# Mutational analysis of a minibinder against a Tatumella histone acetyltransferase

The target is a histone acetyltransferase from Tatumella, or possibly one domain of it. Its binding site combines a helical face, rich in aromatic side chains, with neighbouring strands and loops. An 81-residue minibinder addresses this site mainly through a four-stranded sheet.

Target sequence: MAVKYQKVDPQMDLFEVYKEHMQPFIQDLFGWDEQFQKQGFSRALRREDFRWVIIDDVKAGIIHRQAENENIKISLLVIFRQFQRRGYGYRLMTSLVDSTGAGKTLTWNCLKNNVPALALYDKIEATERTETDYFYCYTYQNPRLVRNQ

Starting binder: MITEVEYRGWTAYLRATKNPKTGDIKVYAFVFKNDDDDDDDDSDYVEFYMNRKDLGNALSEEEAIEIAIEKIKKFIDELLR

Co-folded model of the target and the binder:
């Protein structure tokens, strides 16, 4: 079953989705300031780059991506709570990896205290994982060779 | 402490937090391209988390912010080289 994407609705409260997903991890590491996060989120993450993630004909989550030359960076990936534990995160990540063309990369970072997300990402065959003090940083580079003619 | 700086068409929006028990200072920053650019295809967002390893000898939130801004400007310079 293919993963599909659809622009989010104009009235969708994207900040509340971000907050519900990220607040526990940011609170634990740094402390949560509502106005700082709301202003930073709304100014930094362009609304037009958000998509519904559609799996099995349901809107299972949202994704935000940025194009950077030959790289796609995943900025935010949320599977909604009622759809968790159905393998949807794995299917989404596998789809993103499989759609990465020859010579292209896919990157994403994960806070080190986000244990459920780390468990998912460790199942994905990333080319490289590096780290900073707060993040594991994943890169997938398509190893596919150009077909001999 | 919350502050904001513009640099070479980018905005850094920063918050410094000092732990009152340990004195440790952390900085969280949203760094993004300003919205009056005509180039819609570029990536326009990076976030930074910084601690004492990044912030050096800073003893106050103000000093930590100054160090964080210098590091972010270097990042933007490398991005725009």
């Amino acid at each position: 079953m293919a993963v599909k994407y659809q622009k989010v609705d104009p009235q969708m409260d994207l900040f509340e989705v971000y907050k519900e997903h990220m607040q526990p991890f940011i609170q634990d590491l740094f402390g949560w300031d509502e106005q700082f996060q709301k202003q930073g989120f709304s100014r930094a993450l362009r609304r037009e780059d958000f998509r519904w993630v559609i799996i099995d004909d349901v809107k299972a989550g949202i994704i935000h991506r940025q194009a950077e030359n030959e790289n796609i960076k995943i900025s935010l990936l949320v599977i909604f709570r009622q759809f968790q534990r159905r393998g949807y995160g794995y299917r989404l990540m596998t789809s993103l990896v499989d759609s990465t063309g020859a010579g292209k990369t896919l990157t994403w970072n994960c806070l080190k205290n986000n244990v459920p997300a780390l468990a998912l990402y460790d199942k994905i065959e990333a080319t490289e994982r590096t780290e900073t003090d707060y993040f594991y940083c994943y890169t997938y580079q398509n190893p596919r060779l150009v077909r001999n003619q | 402490m919350i502050t904001e700086v513009e640099y070479r068409g980018w905005t850094a929006y920063l918050r410094a937090t000092k732990n009152p028990k340990t004195g440790d200072i952390k900085v969280y920053a949203f760094v993004f391209k300003n919205d009056d650019d005509d180039d819609d295809d570029d990536s326009d967002y990076v976030e930074f988390y910084m601690n004492r390893k990044d912030l050096g000898n800073a003893l106050s939130e103000e000093e930590a912010i100054e160090i964080a801004i210098e590091k972010i400007k270097k990042f933007i310079d490398e991005l725009l080289r």

All structures and outcomes are computed, not measured. Each candidate is made from the baseline, the best design so far, and its mutations are carried forward only if it improves on that design. Mutated positions always belong to the binder.

## R15V

Binder R15, on strand 2, lies against target F30, D33 and F36 and hydrogen-bonds to the backbone of target G31. R15V presumably makes the binder far inferior to the baseline. No reliable binding arrangement emerges, perhaps because valine is too short and nonpolar to reach and bond with that backbone.

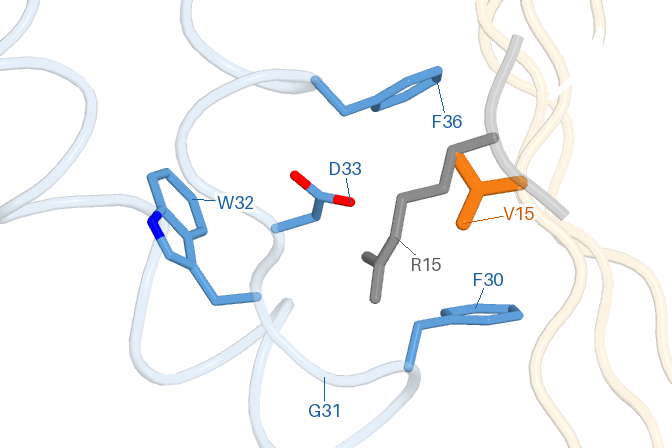
R15V near target F30, G31, D33 and F36, with the old side chain gray, the new one orange and target residues blue. Dashes in these pictures mark polar contacts in a single prediction; a bond that most other predictions lack is treated as absent in the text.

## F30D, F32Y and D41N

On strand 3, binder F30 covers target F36, Q37, G40 and A44, and binder F32 meets target R43 and A44. Binder D41 has no stable partner. Against the baseline, this candidate likely loses heavily on binding, and its placement is uncertain. Burying aspartate against a largely nonpolar surface is a plausible cause, though it is not isolated.

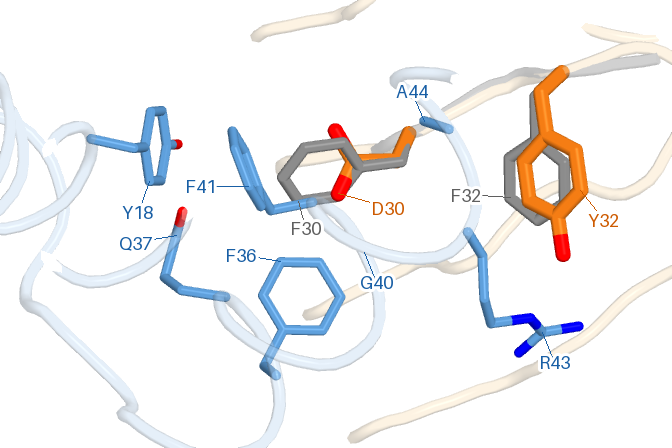
F30D and F32Y laid onto the earlier pose, near target F36, G40, R43 and A44.

## F32L, D40Y and S43N

Binder F32 rests on target R43 and A44, while binder loop residues D40 and S43 graze target R46 and Q66, respectively. The set is predicted to fall far behind the baseline. Leucine keeps the ring's partners, and binder N43 gains hydrogen bonds to target D49 and Q66. However, binder Y45 loses target Q66 and binder F30 loses target Q37, so the new bonds may come at the expense of existing contacts.

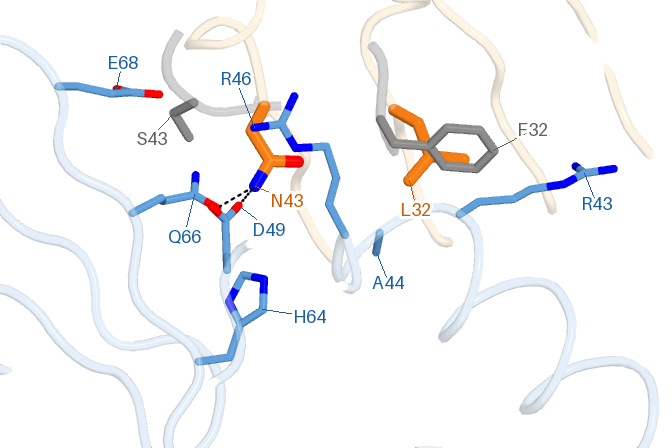
S43N and F32L near target R43, A44, D49 and Q66.

## R15I, D42Q and Y45S

Binder R15 bonds to the target G31 backbone, and binder D42 brushes target A67. Binder Y45, on strand 4, sits against target A44, L45, Q66 and S75. These mutations are predicted to weaken binding. Isoleucine retains target D33 and F36 but loses the backbone bond. Serine bonds to the target A44 backbone but gives up most of the ring's packing. Either loss could contribute.

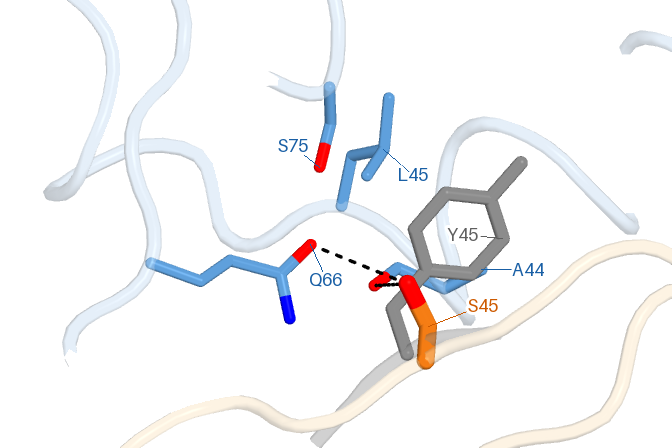
Y45S near target A44, L45, Q66 and S75.

## Y28I

Binder Y28, on strand 3, hydrogen-bonds to target Y18 and contacts target I26, F30, F36 and Q37. The modelled interaction gains strength with Y28I, which becomes the baseline. Isoleucine contacts only target F36, so the contacts do not explain the gain. A smaller, branched side chain may suit the strand or relieve crowding.

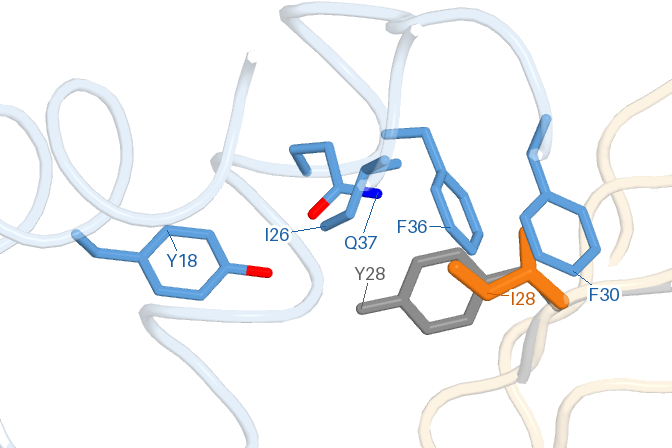
Y28I near target Y18, I26, F30, F36 and Q37.

## Y45Q, N51F and K53F

Binder Y45 occupies the patch around target L45 and Q66. Binder N51 hydrogen-bonds to target D133, and binder K53 forms a salt bridge with it. With these mutations, the binder is expected to underperform the baseline badly. It shifts, and the new side chains make only glancing contact at most. Phenylalanine cannot replace polar bonds to an aspartate, and the loss of the tyrosine ring probably compounds the damage.

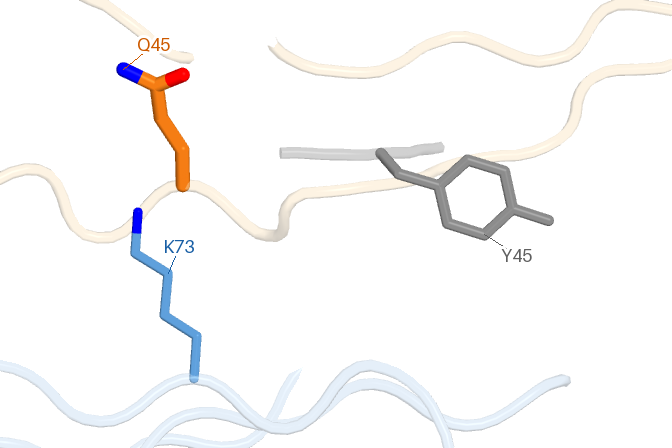
Y45Q near target K73, with the old binder laid onto the new pose.

## D38A, S43R and Y49N

Binder D38 skims target R46, and binder S43 hydrogen-bonds to target E68. Binder Y49, on strand 4, nestles among target F30, L111, Y134 and F135. The combination presumably makes binding far poorer, and the model finds no dependable arrangement. Small, polar asparagine seems ill suited to that hydrophobic cluster, although the other mutations may contribute.

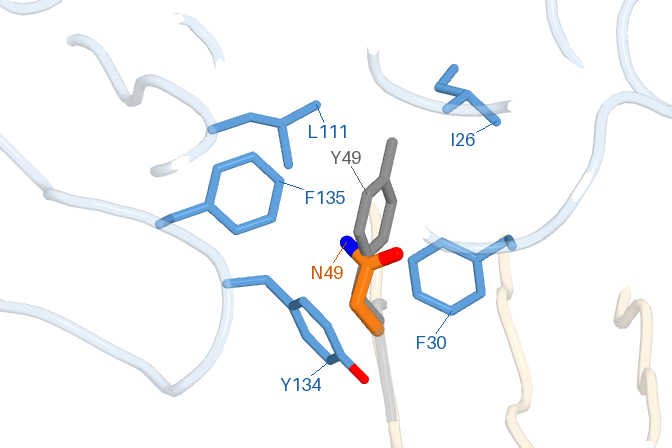
Y49N laid onto the earlier pose, near target F30, L111, Y134 and F135.

## F30W

Binder F30 now contacts target F36, Q37, G40, F41 and A44. Against the baseline, F30W likely ties on binding. Tryptophan gives up target Q37 and reaches target Y18 and L45. The hollow over target G40 apparently accepts the larger ring without rewarding it here.

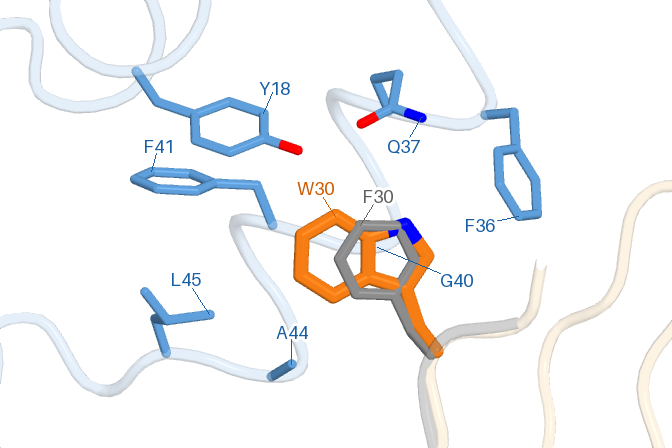
F30W near target Y18, F36, G40, F41 and L45.

## R15S, F30I and Y49N

Binder R15 holds the target G31 backbone, binder F30 covers target G40, and binder Y49 meets the cluster around target Y134. This set is computed to rank far below the baseline. The binder adopts another arrangement, with its I30 against target V115 and P116. Shrinking these side chains together probably leaves too little to hold the original site.

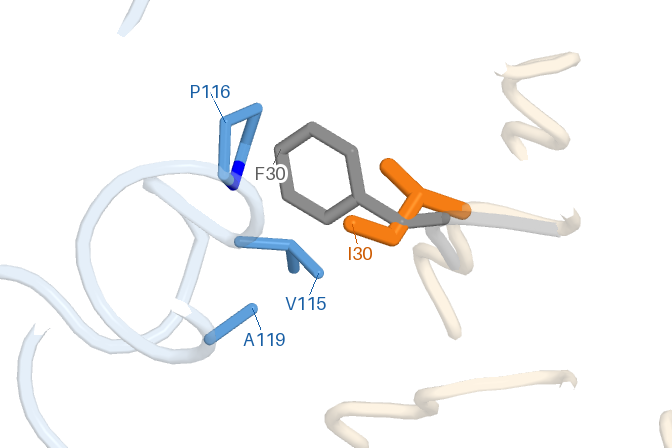
F30I near target V115, P116 and A119, with the old binder laid onto the new pose.

## F30H

Binder F30 lies along the target helix from F36 to A44. F30H is predicted to weaken binding. Histidine keeps target F36 and G40 and hydrogen-bonds to target Q39, but loses target F41 and A44. The binder shifts, breaking the salt bridge from its E4 to target R43. A smaller, polar ring seems to fill this hollow poorly.

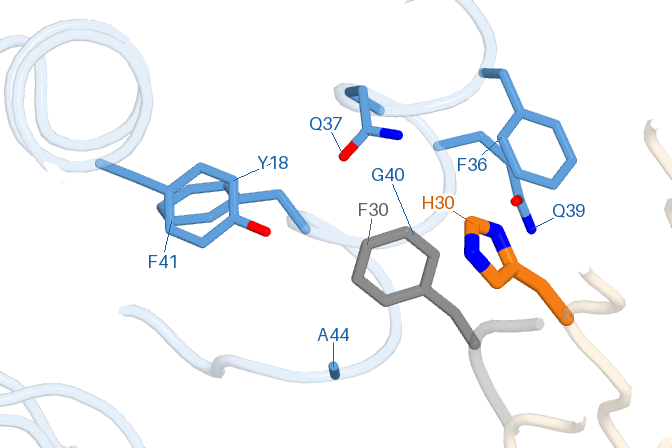
F30H near target F36, Q39, G40, F41 and A44.

## L14M

Binder L14, on strand 2, makes only marginal contact with target F36. The L14M variant keeps the baseline's modelled strength. Methionine is just as peripheral, which probably explains the indifference.

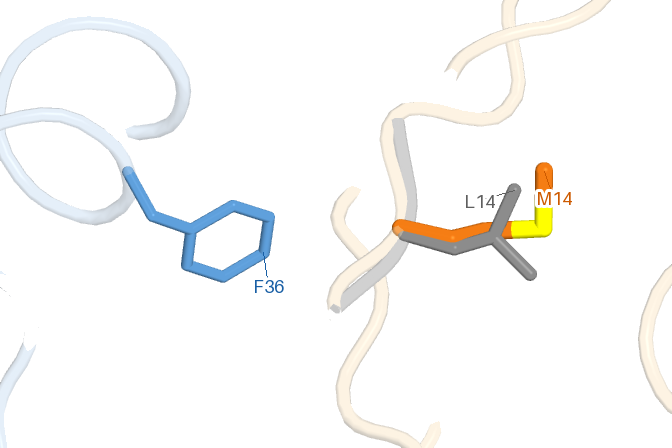
L14M near target F36.

## Y13Q, R15K and D42E

Binder Y13 covers target F36, Q39 and G40, binder R15 bonds to the target G31 backbone, and binder D42 pairs with target R46. With this set, the binder is expected to trail the baseline by a wide margin. Glutamine gains backbone hydrogen bonds, and lysine forms a salt bridge with target D33, but the links to target G31 and R46 disappear. Conserving charge apparently does not conserve the useful geometry.

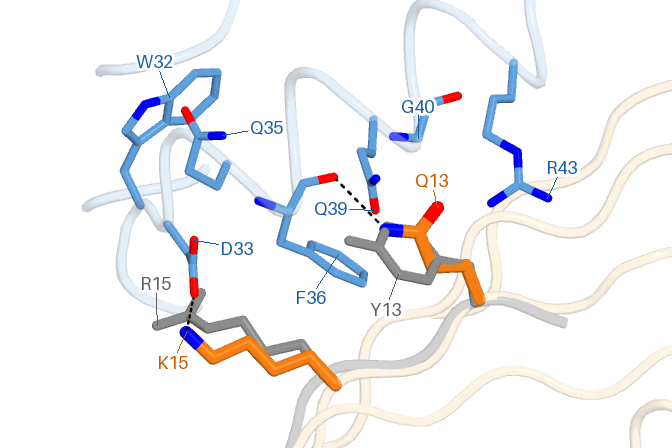
Y13Q and R15K near target D33, F36, Q39 and G40.

## Y13I, R15Q and F30M

Binder Y13, R15 and F30 all contact target F36, with the arginine also bonding to target G31. These mutations presumably leave binding on par with the baseline. The binder shifts, isoleucine touches only target F36, and methionine covers target F36, Q39 and G40. Glutamine bonds to the backbones of target F30 and G31, suggesting that binder position 15 needs hydrogen bonding more than charge.

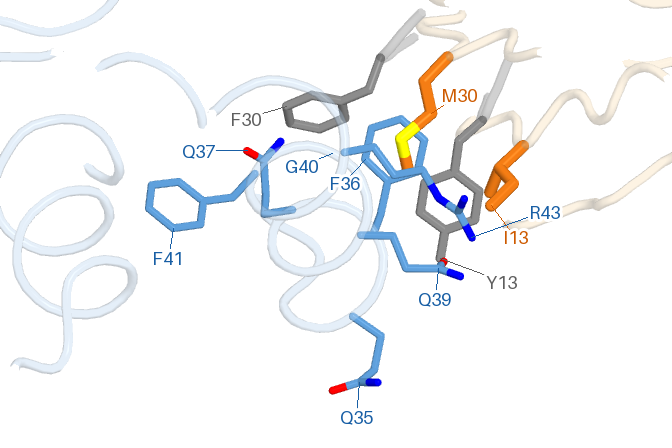
F30M and Y13I near target F36, Q39 and G40.

## K26R, F30I and D41E

Binder K26 bonds to the target L29 backbone, binder F30 fills the helical hollow, and binder D41 lacks a steady partner. Against the baseline, this candidate likely loses by a large margin. Arginine keeps the backbone bond and adds target Y134, but isoleucine touches only target G40, and the salt bridge to target R43 is lost. An underfilled hollow is a plausible cause.

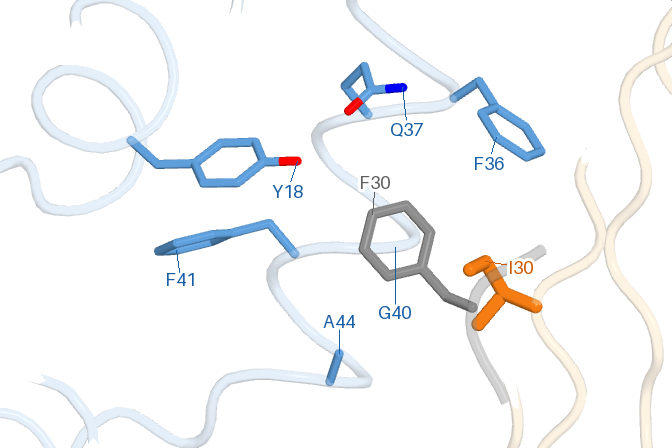
F30I near target F36, G40, F41 and A44.

## Y49F

Binder Y49 sits among target F30, L111, Y134 and F135. Y49F is computed to match the baseline. Phenylalanine retains all these partners, suggesting that the ring does the work and the hydroxyl is dispensable.

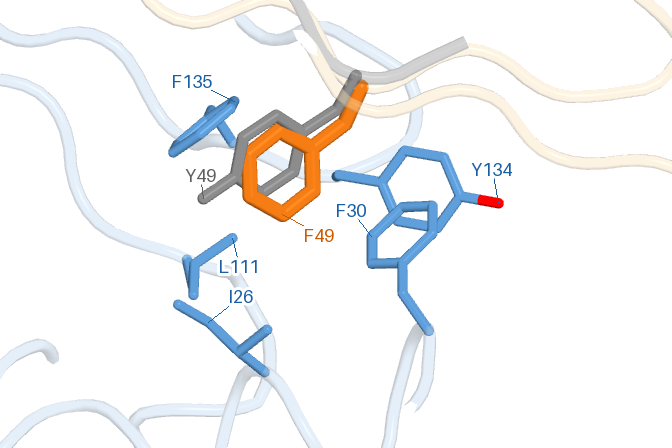
Y49F near target F30, L111, Y134 and F135.

## D44I

Binder D44, on strand 4, hydrogen-bonds through its backbone to target Q66. D44I is predicted to leave binding essentially unchanged. Isoleucine rests against target E68 and the backbone bond is no longer seen, perhaps an even trade.

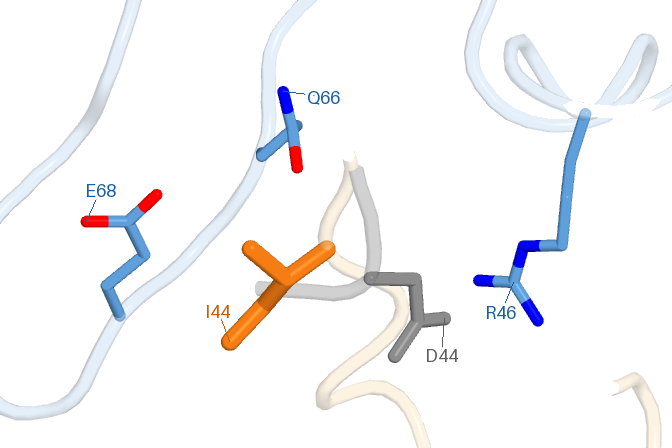
D44I near target R46, Q66 and E68.

## I2K, D38Q and D42N

Binder I2 contacts target F36, and binder D38 grazes target R46. Binder D42 pairs with target R46 but lies near the like-charged target D49. The variant's modelled interaction stays about as strong as the baseline's. Lysine keeps target F36 and adds polar bonds to target D33 and Q35, while asparagine removes both a salt bridge and a repulsion. Gains and losses may cancel.

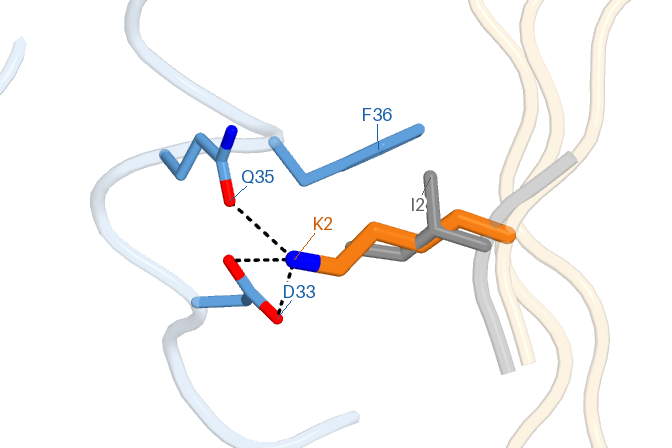
I2K near target D33, Q35 and F36.

## Y13L, T17V and F30W

Binder Y13 covers target F36, Q39 and G40, binder T17 brushes target F30, and binder F30 occupies the helical hollow. With these mutations, the binder is expected to outbind the baseline, and all are kept. Leucine retains target F36 and Q39, valine stays peripheral, and tryptophan again reaches target Y18 and L45. Because F30W alone ties, the gain seems to need at least one companion mutation. Leucine may leave the larger ring more room, but that is untested.

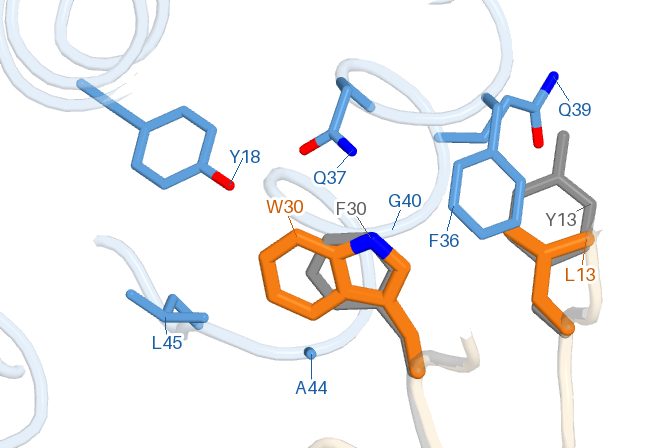
F30W and Y13L near target Y18, F36, Q39, G40 and L45.

## Final design and target preferences

The best design carries Y13L, T17V, Y28I and F30W. It is predicted to bind far better than the starting binder, with a confidently modelled interface.

Final binder: MITEVEYRGWTALLRAVKNPKTGDIKVIAWVFKNDDDDDDDDSDYVEFYMNRKDLGNALSEEEAIEIAIEKIKKFIDELLR

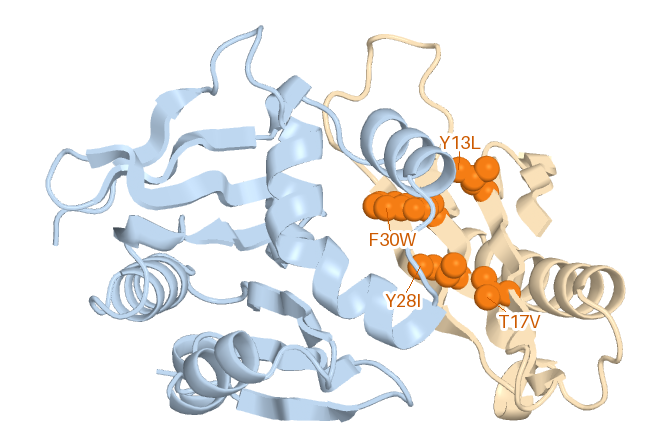
The final complex, with the target pale blue, the binder pale orange and side chains that differ from the start as orange spheres.

The predictions favor hydrophobic coverage of the target helix around F36, G40 and A44. Binder position 30 suits a large nonpolar side chain: phenylalanine, tryptophan or, in one combination, methionine. The best design surrounds it with aliphatic residues at binder positions 13 and 28. Binder position 15 appears to need a long polar side chain that bonds to the target G31 backbone, as arginine and glutamine do.

The models also favor aromatic rings at binder position 45, against target L45 and Q66, and at binder position 49, against target L111, Y134 and F135. Polar partners for target R43 and D133 complete the interface, while binder positions 14 and 44 tolerate the changes tried.

The predictions argue against histidine at binder position 30 and valine at position 15. Less directly, since these come in combinations, they disfavor aspartate or isoleucine at position 30 and nonaromatic polar residues at positions 45 and 49. Extra hydrogen bonds alone are no assurance of better predicted binding.